Mutations in a minibinder against a TIGR02584 family CRISPR-associated protein

The starting design is a helical minibinder of 79 residues that has no reliably modelled position on its target, a TIGR02584 family CRISPR-associated protein from Alteromonadales. All structures here are computer-generated, and the effects on binding are predicted from them rather than measured.

Target sequence, possibly a single domain: MKHILLSAIGSHPQLITETLYDLYAAGKPHPDEIYVITTLDSVKKLKQGLLADGQLAKFEAHYSRQAAIINDNHIWVIEDSVGRPAFDAKNAQEQIAMADFITCKVYALTSRDDVAVHASVSGGRKTMAFYLGYAMSLLGRKQDELSHVFVN

Starting binder: GPEDMTDEEIIEYLKEMFKKAPGSIKAVIWAGLESMGVKVEGELTPEERKFVDMLKEKIEENPKEIIYIFVDFLQIIFN

The two are predicted to dock like this:
């Protein structure tokens, strides 16, 4: 069973490492792959802190975890129905596009029998958290999980 | 909420939201309507058909609860 973390997040990479710590402290598996859903205005700062500045790698070294796979194919910038990136997803059209995008991406993961998805609502926007929660309610399976707490 | 709606009200709501919905959400509505015995006119892409068929299988496990989740989801995104 491959373990996947799916995080809907803004620009603050420490929320991902906090989620990973919560998994570690709960005795749950470290993810084999990490997927991120974010907005265009957040993605550069998120990638800088998490990957280029090494916040993920430092966490993994400190807790002796095998490196999770996260590359450009795992970083999903929310798009509208014609594939245009949503800048910050604050207007009504971008909110509808965000709901559709999150649903589509959750389906892409939960349609795979060989994976267990841990969806995280760790901080960021309340609407992203609501959409991720409902998408997991529709599409989540027995092996899938949603985080128990909101991180502010 | 959806628990206060008759089947006919749910079907009518789903038909109205179908007109507005983008891609994957339209496929969710399609699955809901088909699961309630409604024939949906139009074409689905191969990816949409696969998604619809998977959702119909899931709906058949707990039809009422999952349809209510669909309606709640739509009410939130189209508020």
């Amino acid at each position: 069973m491959k373990h996947i973390l799916l995080s809907a997040i803004g620009s603050h990479p420490q929320l991902i490492t906090e989620t990973l710590y919560d998994l570690y402290a709960a005795g749950k598996p470290h993810p084999d792959e990490i997927y991120v859903i974010t907005t265009l205005d957040s993605v550069k700062k998120l990638k800088q802190g998490l990957l280029a500045d090494g916040q993920l790698a430092k966490f993994e070294a400190h807790y002796s975890r095998q490196a999770a796979i996260i590359n450009d194919n795992h970083i999903w910038v929310i798009e509208d129905s014609v594939g245009r990136p949503a800048f910050d997803a604050k207007n009504a059209q971008e909110q509808i596009a965000m709901a559709d995008f999150i649903t589509c991406k959750v389906y892409a993961l939960t349609s795979r029998d060989d994976v267990a998805v841990h969806a995280s609502v760790s901080g960021g926007r309340k609407t992203m958290a609501f959409y991720l929660g409902y998408a997991m309610s529709l599409l989540g399976r027995k092996q899938d999980e949603l985080s128990h707490v909101f991180v502010n | 909420g959806p628990e206060d709606m008759t089947d006919e009200e749910i079907i009518e709501y789903l038909k109205e939201m179908f007109k507005k919905a983008p891609g994957s959400i339209k496929a969710v509505i399609w699955a809901g309507l088909e699961s309630m015995g409604v024939k949906v006119e139009g074409e689905l892409t191969p990816e949409e058909r696969k998604f619809v068929d998977m959702l119909k299988e899931k709906i058949e496990e707990n039809p009422k609860e999952i349809i209510y989740i669909f309606v709640d989801f739509l009410q939130i995104i189209f508020n």

Each trial makes one mutation in the binder and is compared with the reference, meaning the best design so far.

1. Q: Could you tell me whether G23->P improves the binder's predicted affinity? A: Yes, predicted affinity improves. With glycine at the start of binder helix 2, the docking is uncertain; with proline, the binder settles into place and P23 grazes target D100. So light a contact suggests that proline helps by restricting the backbone, which glycine leaves flexible. P23 is carried forward.

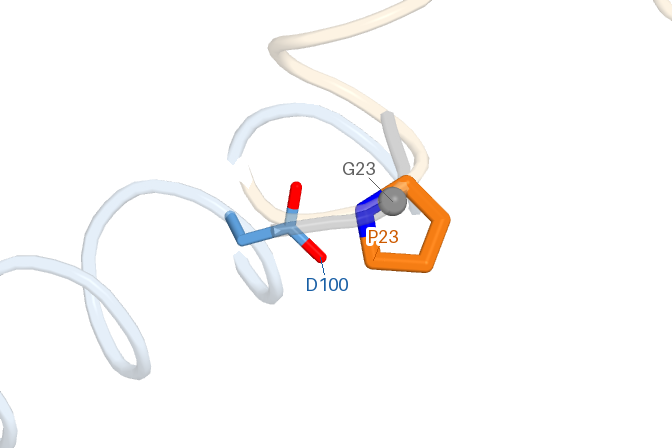
G23->P beside target D100, with the old residue in gray, the new one in orange and the target in blue. Each close-up shows one of several predicted models, with close polar atoms joined by dashes; a bond that most other predictions lack is treated as absent in the text.

2. Q: True or false: relative to the reference, F73->L is expected to favor binding. A: False; it is expected to disfavor binding strongly. F73, on binder helix 4, lies against target Y131 and Y134, whereas the leucine variant has no dependable placement. Leucine is still hydrophobic, but probably lacks the reach and flat face that suit these tyrosines. F73 stays.

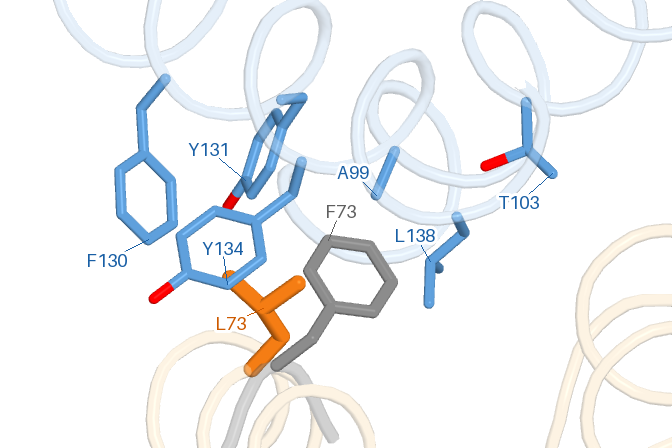
F73->L laid onto the reference pose, with target A99, T103, F130, Y131, Y134 and L138.

3. Q: What is the effect of F78->M on predicted affinity? A: Predicted affinity decreases. F78, near the end of binder helix 4, rests on target I96, and with methionine the docking becomes uncertain. A flexible chain may cover that isoleucine less well than a rigid ring does. F78 is kept.

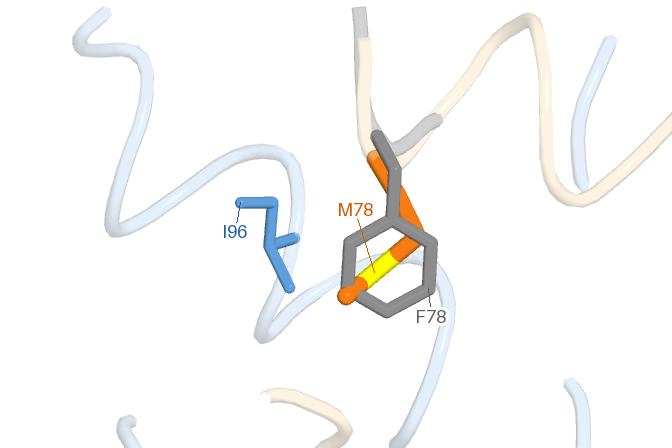
F78->M shown with target I96.

4. Q: Does P23->D improve the modelled affinity? A: No, modelled affinity drops sharply. The binder's proline only brushes target D100, yet the aspartate variant finds no clear position. It gives up proline's rigidity and would put a negative charge near another, and either could contribute. The reference keeps P23.

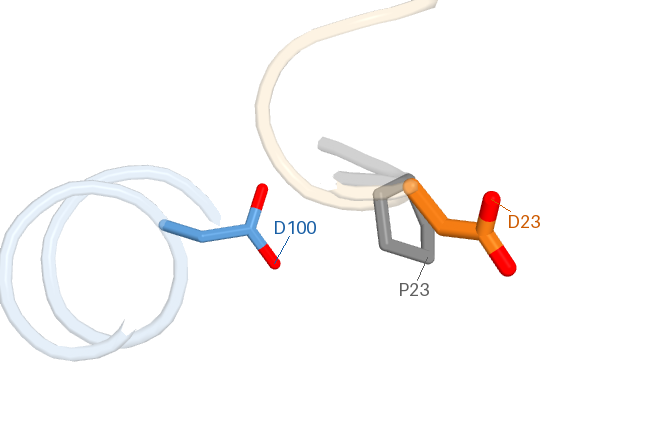
P23->D superimposed on the reference pose, near target D100.

5. Q: True or false: F70->L is predicted to bind better than the reference. A: True, and the predicted gain is large. F70, on binder helix 4, presses against target L138, which leucine only skims. Meanwhile, binder I69 and F73 gain packing on L138, and binder I77 on target I96. The smaller side chain seems to let the rest of the helix sit closer. L70 joins P23 in the reference.

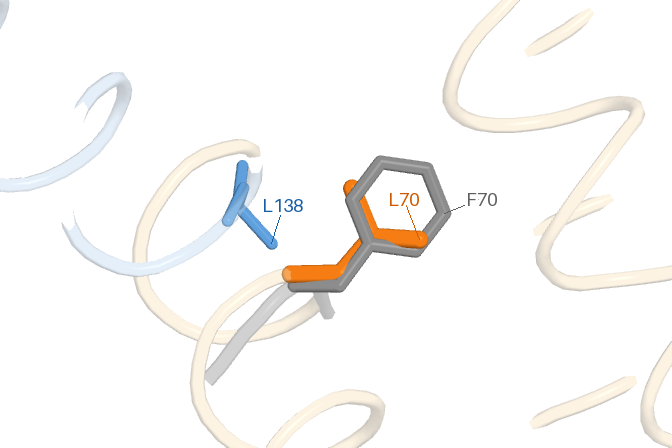
F70->L shown with target L138.

6. Q: How does I77->A affect computed affinity? A: Computed affinity decreases. I77, on binder helix 4, nestles against target I96 and A99, while alanine makes only glancing contact with those two and target Y131. A methyl group is probably too small to fill this hydrophobic patch. I77 is retained.

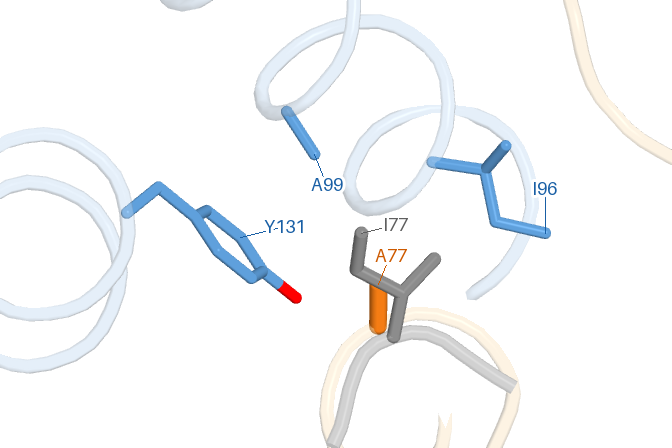
I77->A among target I96, A99 and Y131.

7. Q: Can you say whether F73->D improves predicted affinity? A: No, predicted affinity drops. Binder F73 now meets target Y131, Y134 and L138; aspartate keeps only Y134, and the binder shifts. Binder P22 moves from target D100 to A99, while binder P23 packs against D100 and binder S24 gains a hydrogen bond to it. Packing is lost between S24 and target C104, and between binder I25 and target A99. The new contacts apparently cannot offset trading a ring for a charge in nonpolar surroundings. F73 stays.

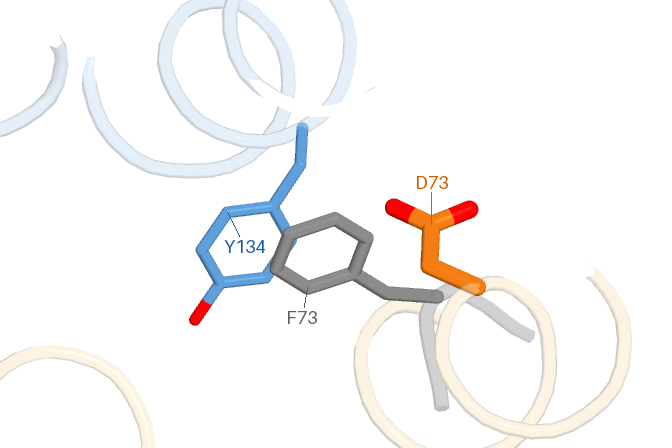
F73->D beside target Y134, with the earlier binder laid onto the new pose.

8. Q: True or false: F78->I would favor modelled binding over the reference. A: False; modelled binding is much weaker. Binder F78 covers target I96, but with isoleucine the complex has no trustworthy arrangement. Together with the methionine result, this suggests that hydrophobicity alone is insufficient and that the ring's size or shape matters. F78 remains.

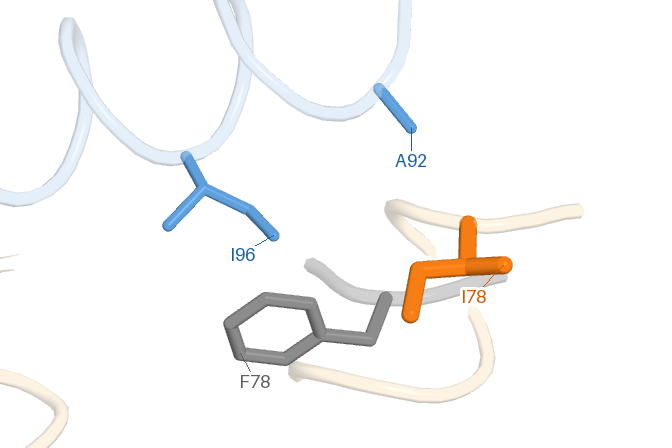
F78->I shown with target A92 and I96.

9. Q: What does D72->N do to predicted affinity? A: It has no discernible effect on the prediction. Aspartate and asparagine at this site on binder helix 4 both lean on target Y134. They have nearly the same shape, so the negative charge appears dispensable. The reference keeps D72.

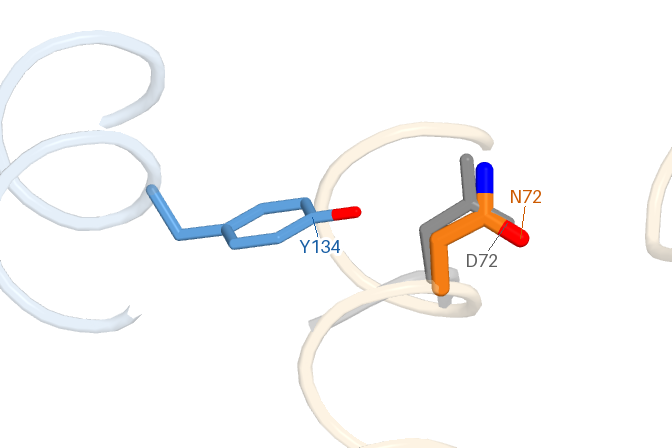
D72->N next to target Y134.

10. Q: Would you tell me whether K58->I improves computed affinity? A: No, computed affinity falls steeply. K58, on binder helix 3, hydrogen-bonds to the backbone of target S137 and L138 and lies along L138. The isoleucine variant cannot be placed reliably. Lysine's amino group suits the exposed carbonyls at the end of a target helix, an anchor that a nonpolar side chain presumably cannot replace. K58 is kept.

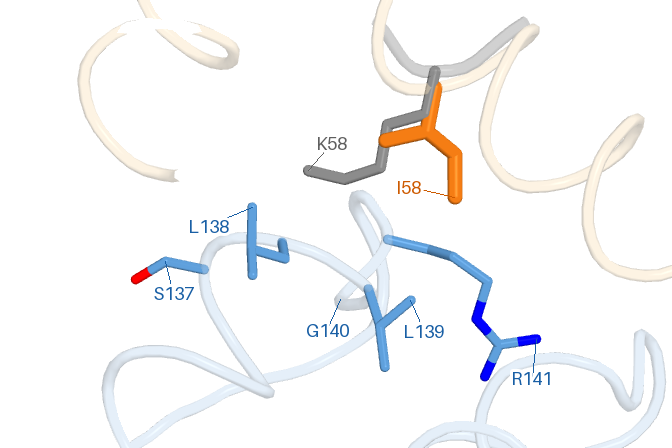
K58->I laid onto the reference pose, with target S137, L138, L139, G140 and R141.

11. Q: True or false: compared with the reference, F73->W is expected to favor binding. A: False; binding is expected to weaken. Tryptophan keeps the phenylalanine's contacts with target Y134 and L138 but exchanges target Y131 for T103, and binder D72 loses its packing on Y134. The larger ring probably sits differently, making phenylalanine the best fit of the residues tried here. F73 stays.

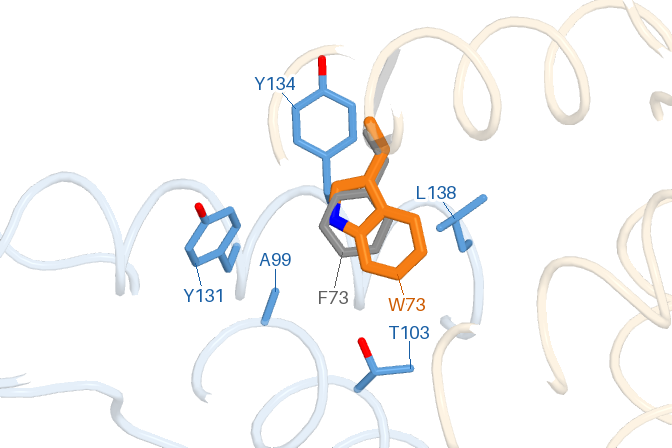
F73->W among target A99, T103, Y131, Y134 and L138.

12. Q: What effect does K58->Y have on modelled affinity? A: Modelled affinity decreases greatly. Where the binder's lysine bonds to the backbone of target S137 and L138, tyrosine leaves the docking unresolved. Tyrosine can donate a hydrogen bond, but like isoleucine it lacks the positive charge and flexible reach that this site seems to need. K58 remains.

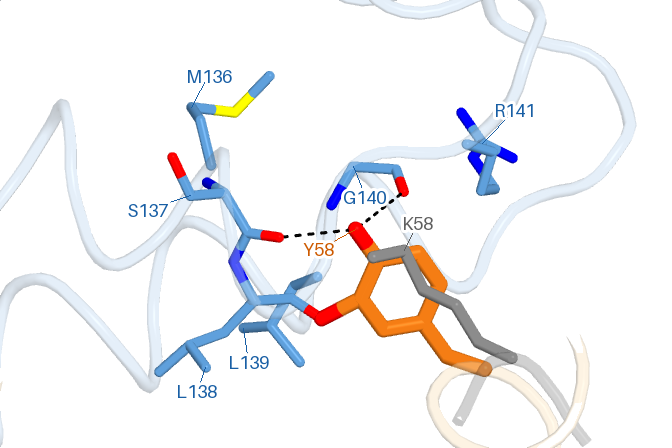
K58->Y superimposed on the reference pose, with target M136, S137, L138, L139, G140 and R141.

13. Q: Does M17->A improve the predicted affinity for the target? A: No, predicted affinity is about steady. Neither methionine nor alanine at this position in binder helix 1 makes lasting contact with the target, which probably explains the indifference. The reference is unchanged.

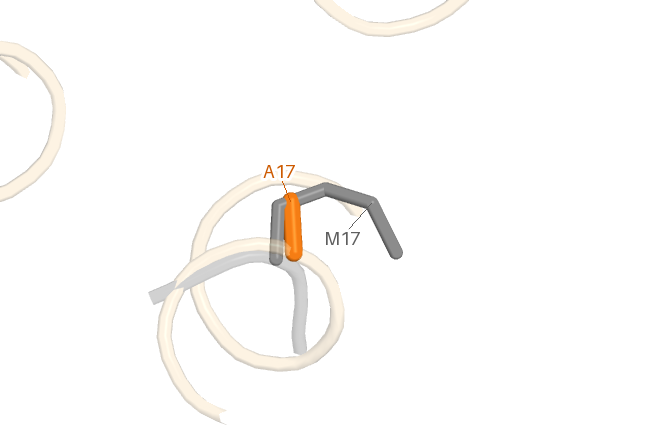
M17->A, with no target residue near enough to be drawn.

14. Q: True or false: L55->K would favor computed binding relative to the reference. A: False; it disfavors computed binding. L55, on binder helix 3, lightly touches target L138 and L139. Lysine packs against target Y107 and L139, but binder M54 loses its packing on Y107, and binder K58 its hydrogen bond to target S137. A long, charged side chain here seems to disturb its neighbours. L55 is retained.

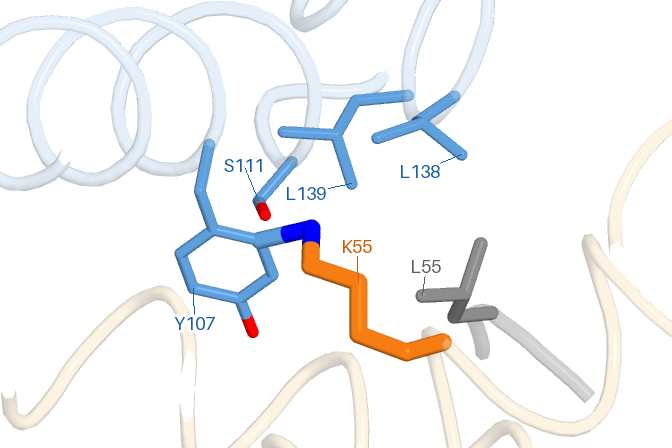
L55->K with target Y107, S111, L138 and L139.

15. Q: How does D72->F bear on predicted affinity? A: Predicted affinity decreases. Binder D72 rests against target Y134, but phenylalanine holds no consistent target contact. Packing also disappears between binder K58 and target L138, and between binder I69 and target Y134. Since asparagine is tolerated, bulk or lost polarity is a likelier cause than lost charge. D72 stays.

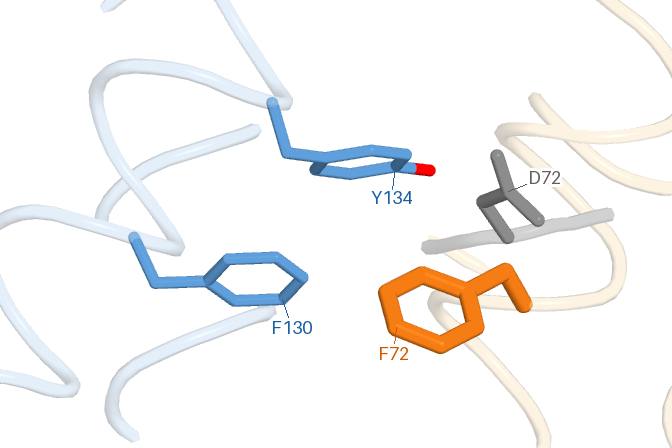
D72->F shown with target F130 and Y134.

16. Q: Could you tell me whether V28->L improves modelled affinity? A: Yes, modelled affinity improves greatly. V28, on binder helix 2, scarcely reaches target T103 and L138, whereas leucine packs against both and adds target L139. Binder E47 gains a hydrogen bond to target Y107, and binder M54 gains contacts with target T110 and R141, although binder I25 loses its packing on target A99. The extra carbon plausibly fills a gap and helps seat helix 3. L28 enters the reference.

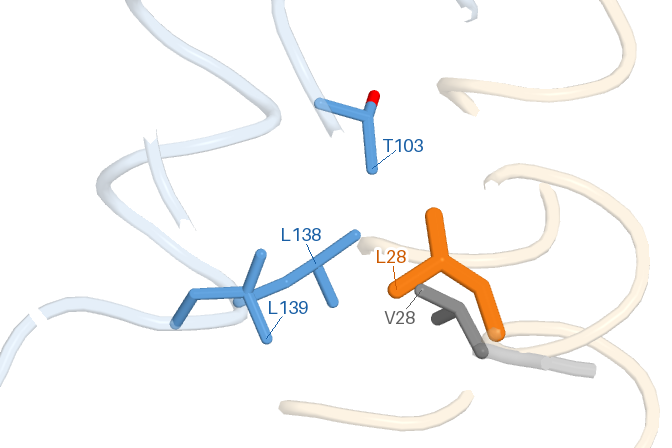
V28->L among target T103, L138 and L139.

17. Q: True or false: against the reference, L28->Y is predicted to favor binding. A: False; predicted binding is far weaker. Tyrosine keeps leucine's contacts with target L138 and L139 and hydrogen-bonds to the L138 backbone, but gives up target T103. Binder I25 regains target A99, while binder S24, E47 and M54 lose packing on target D100, Y107 and T110, respectively. The ring is probably too large for a space that valine underfills. L28 is kept.

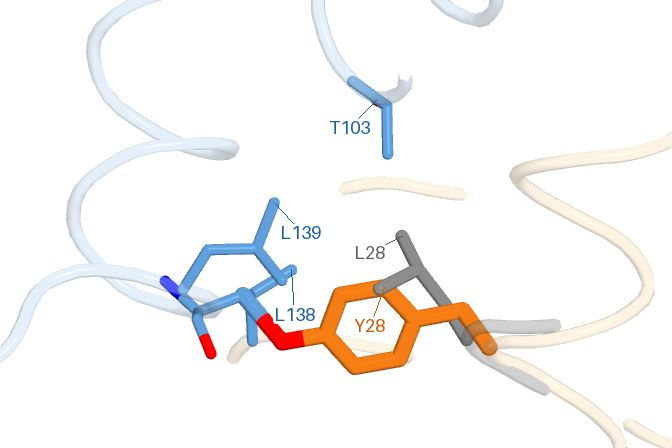
L28->Y among target T103, L138 and L139.

The best design overall is that of trial 16, which combines G23->P, F70->L and V28->L. It is predicted to bind far better than the start, and its interface is modelled with confidence.

Final binder: GPEDMTDEEIIEYLKEMFKKAPPSIKALIWAGLESMGVKVEGELTPEERKFVDMLKEKIEENPKEIIYILVDFLQIIFN

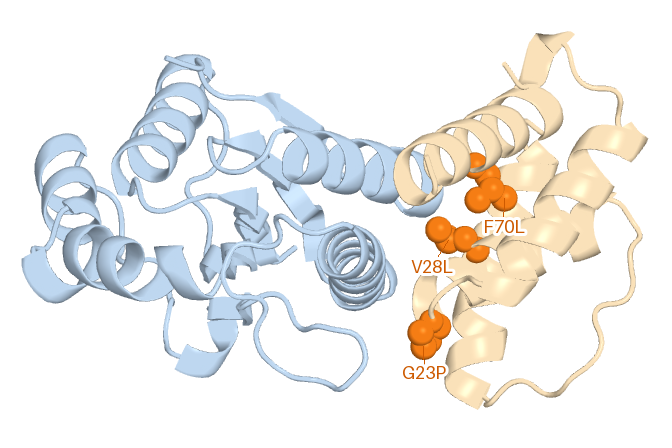
The whole final complex, with the target in pale blue, the binder in pale orange and the side chains that differ from the start as orange spheres.

For this target, the predictions favor closely fitted hydrophobic side chains bordered by hydrogen bonds. On binder helix 4, they prefer phenylalanine at 73 against target Y131, Y134 and L138, with isoleucine at 77 and phenylalanine at 78 over target I96. Around target L138, leucine is preferred at binder positions 28, 55 and 70. The predictions also favor proline at 23 to start helix 2, and lysine at 58, which in the final design bonds to the backbone of target S137 and G140.

The backbone of binder S24 and I25 hydrogen-bonds to target D100, binder E47, F51 and M54 gather around target Y107, and binder I69 and I76 meet target Y134. The side-chain preferences at these positions are untested.

The predictions argue against putting aspartate at binder position 23 or 73, or lysine at 55, and against shrinking I77 or replacing K58, F73 or F78. They also disfavor the aromatic rings tried at 28, 70 and 72, where extra bulk appears to cost contacts elsewhere.